Minibinder recognition of a Pseudoalteromonas tunicata orphan protein

The target is a putative orphan protein from Pseudoalteromonas tunicata, or possibly one domain of it.

Target sequence: MKYVLALVAISIASYLYYQEMKIEQAKEQYSLLLQKLDSTKVNTLEIKNALSLKLQVSCNEAQEQLLNQGSTKEECLSYYQSFNQECLDKVFRLAPIELSSKSEFMDYAKRYQRCILPIDLANISATFL

The site is almost entirely helical. A largely hydrophobic stretch runs from target Met1 to Ile23, with Lys2 near one end and Gln19 and Glu20 near the other. A more polar patch includes target Gln63, Lys73 and Glu74.

Starting binder: QLEELLKAKNPPEAAIDLLETTIEAIEAIDEAEENGENVEEVEEEAAEKVFRAAAVALHVAHQ

Structure prediction before any mutation:
């Protein structure tokens, strides 16, 4: 009995730590990308990947804020799952190969977010990216 | 009861609480074995506590 209990506990704890590490790595990568835009150009594919991952993380971390507005983490992730690829394609269709400023980046980020999330969440989710 | 526990925990806290609960459960089983006590009853109580903590941890993982 006690070895089964230990195995279950260790497996679950390891899974939780792995997920937390992935979330922190995603937030760090996003922050570093923003810093990089202060001094150099960043490939638009890298930007698309960073925005996609950061929005997903923001949905996961915003449960309390979303509940206060009558929504949920699951609903936020559902919008992401349904519209992410379409919105990446639409928003970045005419984008240059590289972006060279944080201002330019933030314009694409806001358009991407507004494409995915419904208007009733837009003001609260303004801090997601 | 579950909702109250989840409000007080984030994923790292839930993982630590699960591991601590499991260590205490294993120690209680070991103590019962050493003292010649009713190990089966202690194991049942230990399993309930550990699986309750595991359920909390898994729910927090899915938030």

This 63-residue binder meets the site mainly through its second and third helices. It is the first template, meaning the best design so far, on which edits are made and against which they are judged. All structures and binding effects here are model predictions, and experiments might show otherwise.

Design 1. Editing binder Phe51 to Gln, Ala54 to Met, Leu58 to Trp and Gln63 to Glu gives a poorer predicted binder. In the template, Phe51 covers target Leu5 and Val8, positions 54 and 58 face target Ile12, and binder Gln63 meets target Lys73. No reliable pose emerges. Lost hydrophobic contact or crowding could be responsible, but the edits cannot be separated.

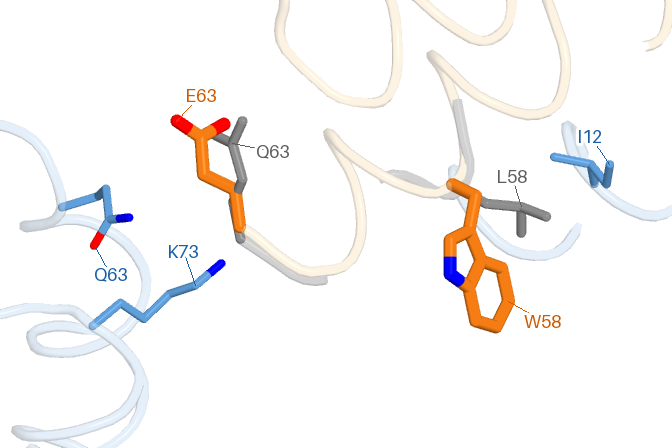
Binder Gln63 to Glu and Leu58 to Trp, overlaid on the template pose near target Ile12, Gln63 and Lys73, with old side chains gray, new ones orange and target residues blue. The close-ups each come from a single predicted structure, whose polar contacts are dashed; a bond that most other predictions lack is treated as absent in the text.

Design 2. With binder Ala15 to Met, Ile29 to Ala, Glu43 to Asp and Phe51 to Trp, the design underperforms in silico. The original residues touch the target from Met1 to Tyr17, and the variant cannot be placed with confidence. Shortening Ile29 may remove support for target Lys2, though no edit is isolated.

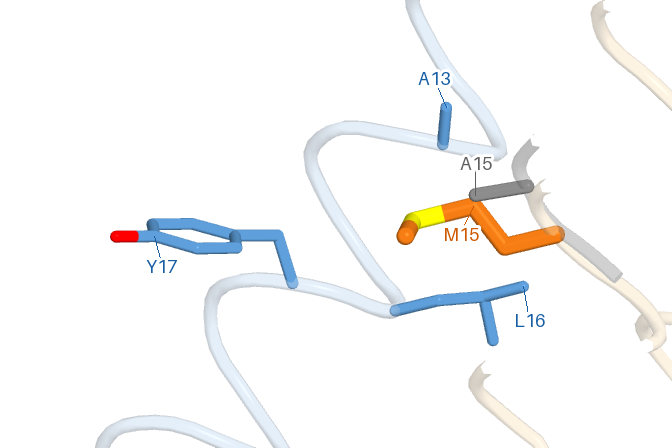
Binder Ala15 to Met beside target Ala13, Leu16 and Tyr17.

Design 3. Binder Ile26 to Gln alone makes a far poorer predicted binder. Isoleucine lies against target Lys2, whereas the glutamine variant has no dependable pose. Lysine has a long hydrocarbon stem beneath its charge, which probably prefers a nonpolar neighbour to an amide.

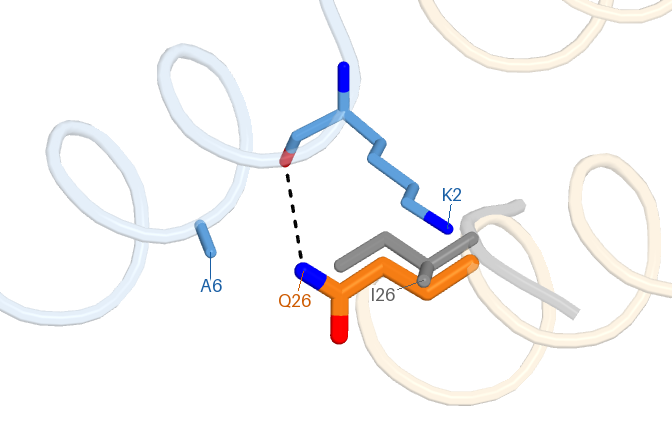
Binder Ile26 to Gln near target Lys2 and Ala6.

Design 4. Binder Ala15 to Ile performs about as well as the template in silico. Isoleucine keeps target Ala13 and Leu16 but loses Tyr17. Binder Asp30 adds packing with target Lys2, while binder Leu19 and Thr22 lose target Ala9 and Leu5, respectively. The added bulk seems to shift contacts without net benefit, and the edit is not kept.

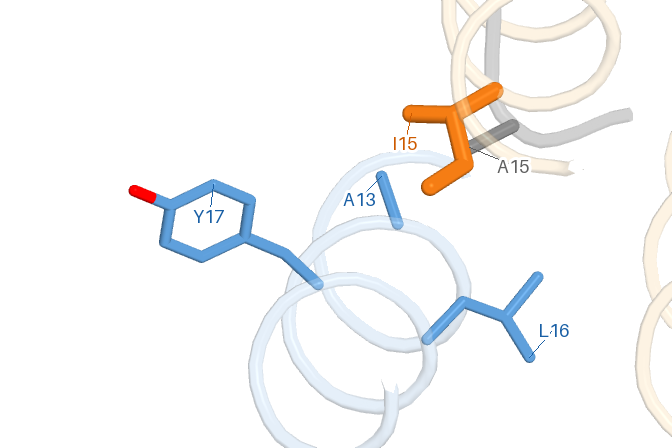
Binder Ala15 to Ile with target Ala13, Leu16 and Tyr17.

Design 5. A poorer predicted binder results from binder Leu58 to Ala. Leucine rests against target Ile12, and the shortened variant's placement is uncertain. A methyl group is probably too small to cover this hydrophobic partner.

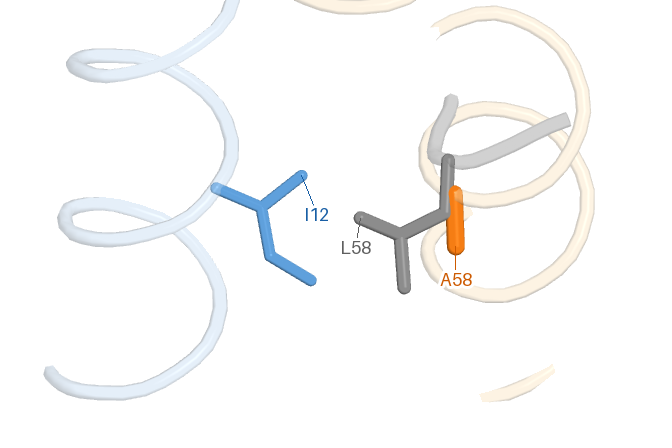
Binder Leu58 to Ala opposite target Ile12.

Design 6. The combination of binder Ala15 to Ile, Glu33 to Thr, Phe51 to Asn and Ala57 to Ser underperforms in silico. No trustworthy pose is found. Ile15 alone is neutral on this template, so suspicion falls on the other edits. They remove a salt bridge to target Lys2, take the ring away from target Leu5 and Val8, and add a hydroxyl near target Ile12 and Leu16.

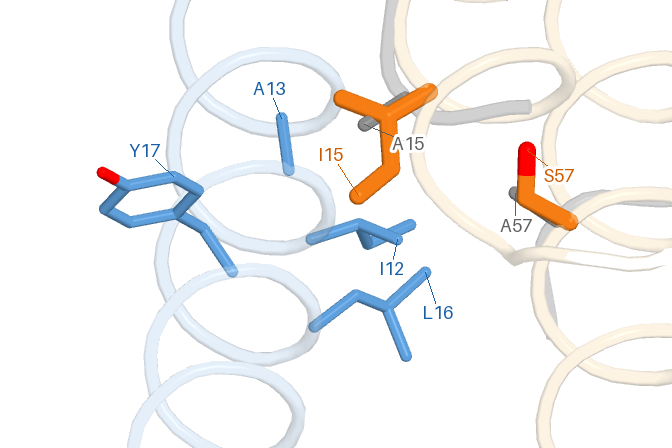
Binder Ala15 to Ile and Ala57 to Ser near target Ile12, Ala13, Leu16 and Tyr17.

Design 7. Binder Ala47 to Gln leaves predicted binding essentially unchanged. Alanine only grazes target Leu5, and glutamine brushes target Met1 and Leu5. The position appears peripheral enough to tolerate a polar group, and the template stays.

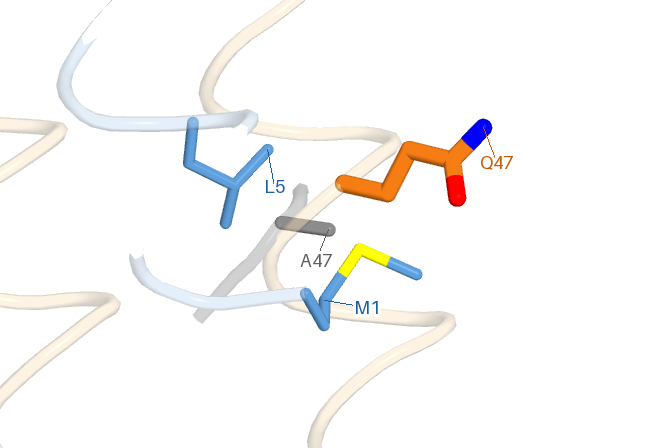
Binder Ala47 to Gln near target Met1 and Leu5.

Design 8. After binder Ile26 to Tyr, the design underperforms badly in silico. The isoleucine contact with target Lys2 gives way to an unresolved pose. Together with the glutamine result, this suggests a need for a compact aliphatic side chain.

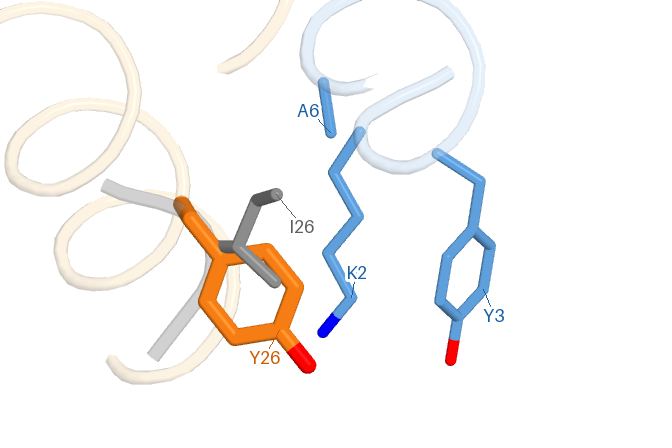
Binder Ile26 to Tyr beside target Lys2, Tyr3 and Ala6.

Design 9. Binder Ile29 to Tyr, Asp30 to Arg, Glu33 to Asp and Glu43 to Met together yield a much poorer predicted binder. In the template, the first three surround target Lys2, both acids forming salt bridges, and Glu43 touches target Met1. The variant lacks a reliable pose. Repulsion between Arg30 and the lysine is one plausible cause.

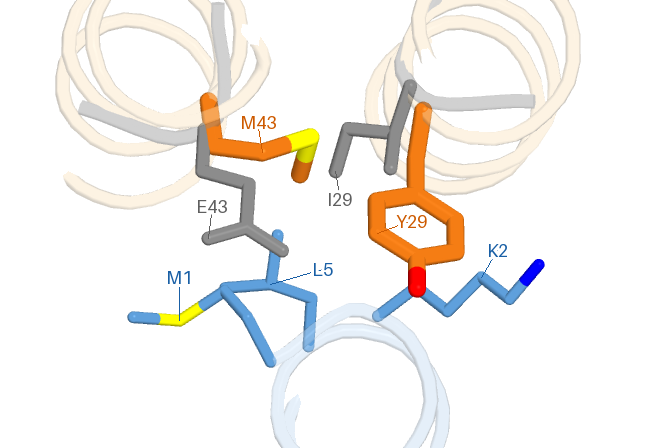
Binder Glu43 to Met and Ile29 to Tyr, overlaid on the template pose near target Met1, Lys2 and Leu5.

Design 10. With binder Val50 to Ser, the design outperforms the template in silico. Serine keeps only a glancing contact with target Leu5, which valine packs against. Farther away, binder Pro12 gains target Tyr17, and binder His62 contacts and hydrogen-bonds to target Glu74. A small shift in pose may be responsible, since the local contact does not explain the gain. This becomes the template.

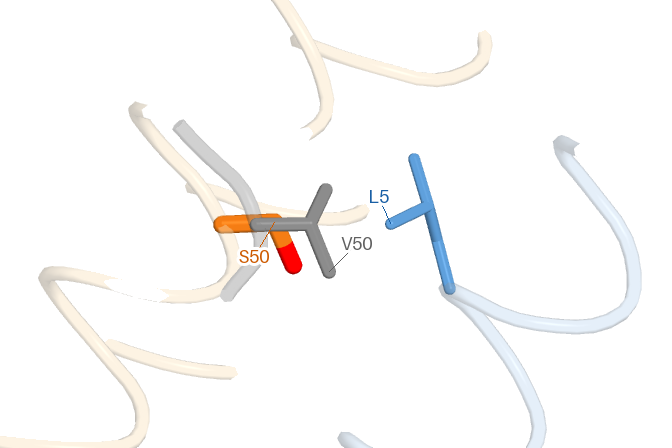
Binder Val50 to Ser next to target Leu5.

Design 11. Editing binder Ala15 to Asp, Glu43 to Met, Leu58 to Ile and Gln63 to Val produces a far poorer predicted binder. In the template, binder Gln63 touches target Leu67 and shares a backbone hydrogen bond with target Lys73. The variant's new contacts cannot be established. Placing a charge among target Ala13, Leu16 and Tyr17 is likely costly, although any of the edits may contribute.

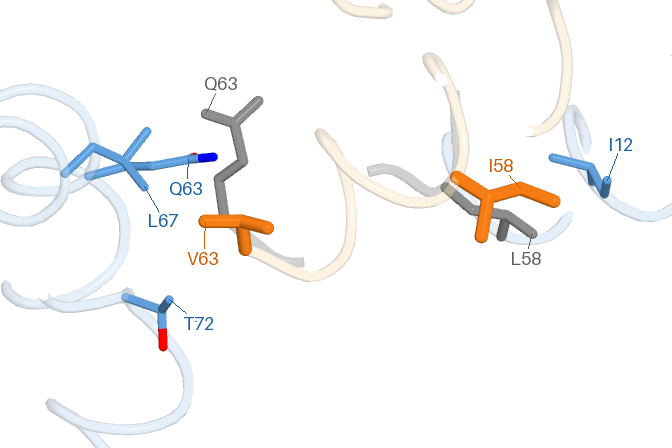
Binder Gln63 to Val and Leu58 to Ile, overlaid on the template pose near target Ile12, Gln63, Leu67 and Thr72.

Design 12. Carrying binder Pro11 to Arg, Glu43 to Asp, Ser50 to Val and Phe51 to Tyr, the design outperforms the template in silico by a wide margin. Proline touches target Leu16 and Glu20, whereas arginine lies along Leu16, Gln19 and Ile23 and hydrogen-bonds to Gln19. Its long stem and polar tip suit that mixed surface. Asp43 keeps target Met1, Val50 restores packing with Leu5, and Tyr51 still covers Leu5 and Val8.

Elsewhere, binder Lys9 gains a backbone hydrogen bond to target Lys73, binder His59 replaces His62 as the partner of target Glu74, and binder Ala61 meets target Tyr15. Binder Pro12 loses target Tyr17. No edit can be credited alone, and all four enter the new template.

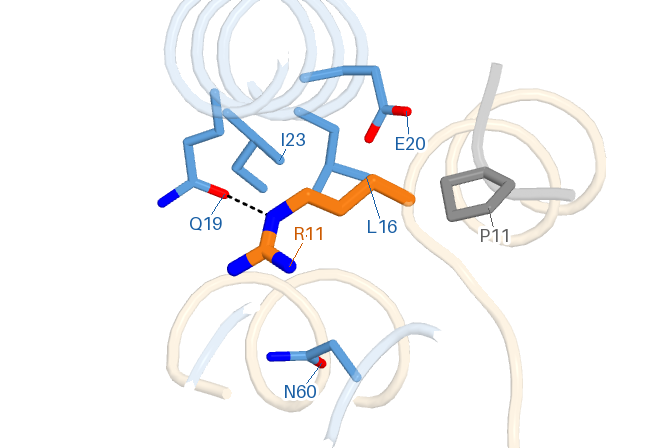
Binder Pro11 to Arg with target Leu16, Gln19, Glu20, Ile23 and Asn60.

Design 13. Binder Asp30 to Met underperforms heavily in silico. Aspartate forms a salt bridge with target Lys2, which uncharged methionine cannot replace, and the pose becomes uncertain. The charge pair probably helps anchor this end of the interface.

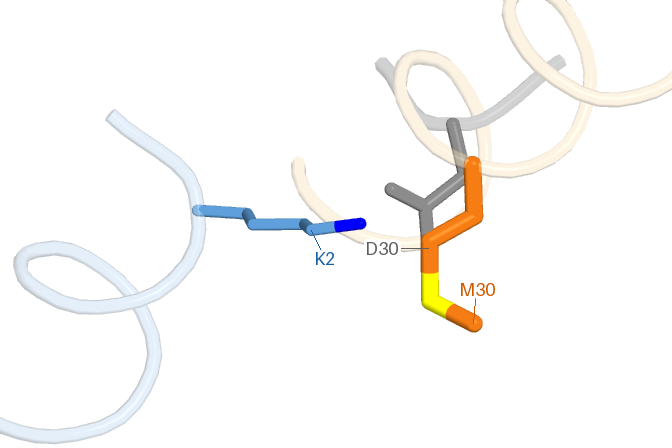
Binder Asp30 to Met beside target Lys2.

Design 14. A much poorer predicted binder follows from binder Glu4 to Asp, Thr22 to Ile, Asp30 to Leu and Ala47 to Met. In the template, Glu4 has no steady target contact, Thr22 meets target Leu5 and Ala9, and Ala47 skims target Met1 and Leu5. No convincing pose is obtained. Losing the Asp30 salt bridge may be enough to explain this, leaving the other edits unjudged.

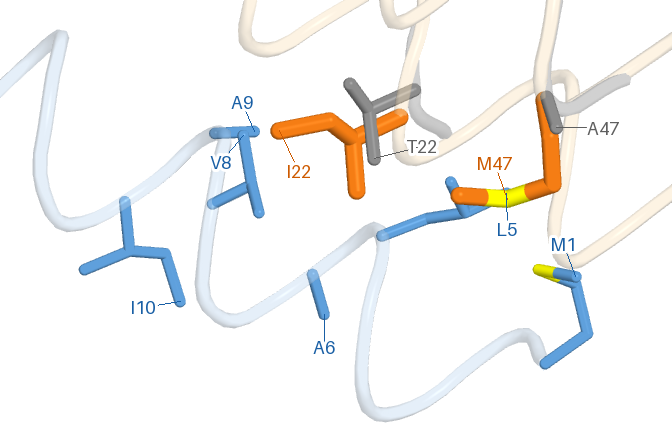
Binder Thr22 to Ile and Ala47 to Met, overlaid on the template pose near target Met1, Leu5 and Ala9.

Design 15. On the present template, binder Ala15 to Ile gives a far poorer predicted binder. Isoleucine again keeps target Ala13 and Leu16 and loses Tyr17. Binder Arg11 gives up packing with target Leu16 and Gln19 and gains a salt bridge to Glu20, while the backbone hydrogen bond to target Lys73 passes from binder Lys9 to binder Gln63. Bulk tolerated in design 4 apparently disturbs the newer arrangement around Arg11.

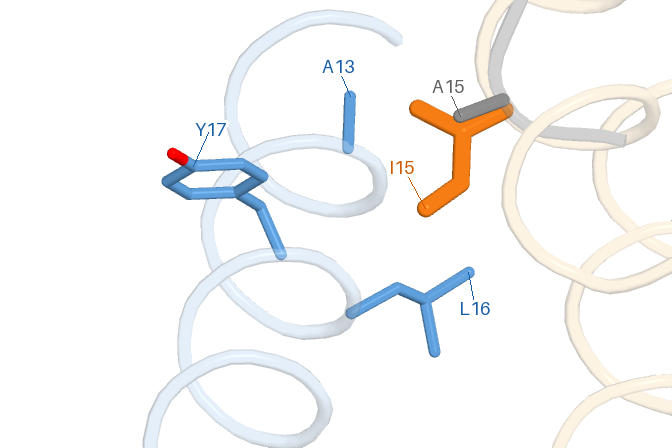
Binder Ala15 to Ile near target Ala13, Leu16 and Tyr17, with the template overlaid on the new pose.

Design 16. With binder Gln1 to Leu, the design underperforms in silico. Neither residue holds a steady target contact, and the only loss is between binder Gln63 and target Leu77. The contacts offer no clear explanation.

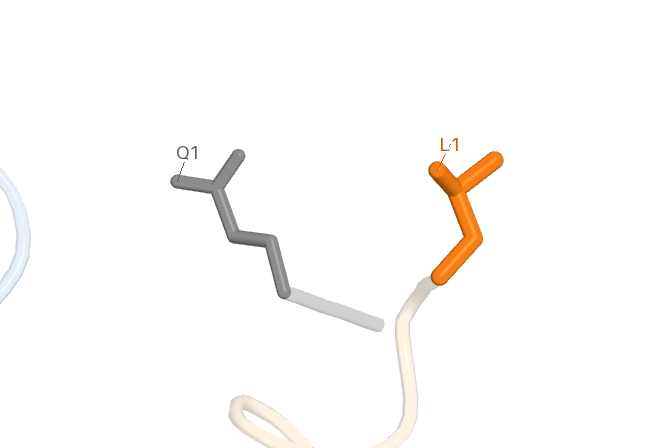
Binder Gln1 to Leu, with the template overlaid on the new pose and no target residue close enough to draw.

Design 12 is the best overall, a far better predicted binder than the start, with a confidently modelled interface. Because Val50 is restored, it differs from the start only at Arg11, Asp43 and Tyr51.

Final binder: QLEELLKAKNRPEAAIDLLETTIEAIEAIDEAEENGENVEEVDEEAAEKVYRAAAVALHVAHQ

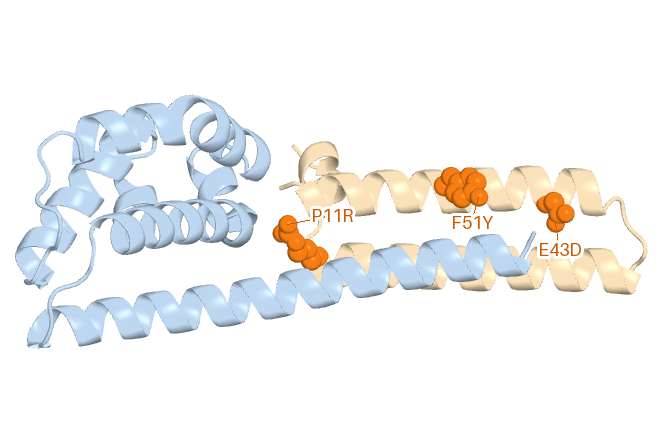
The final complex, with the target pale blue, the binder pale orange and side chains that differ from the start as orange spheres.

The predictions favor a binder that surrounds target Lys2 with aliphatic residues for its stem (Ile26, Ile29) and acids for its charge (Asp30, Glu33), with the firmest evidence at positions 26 and 30. Along the target's hydrophobic helix they favor leucine at binder position 58 and alanine at 15. Binder Leu18, Leu19, Thr22 and an aromatic ring at 51 also cover this helix, though none is tested alone, while positions 47 and 50 can accept polar residues in some settings. At the far end, the best model has binder Arg11 spanning target Leu16, Gln19 and Ile23, with further hydrogen bonds to target Lys73 and Glu74. The changes to avoid are a polar or aromatic residue at binder position 26, loss of the acid at 30, truncation at 58, and added bulk at 15 alongside Arg11.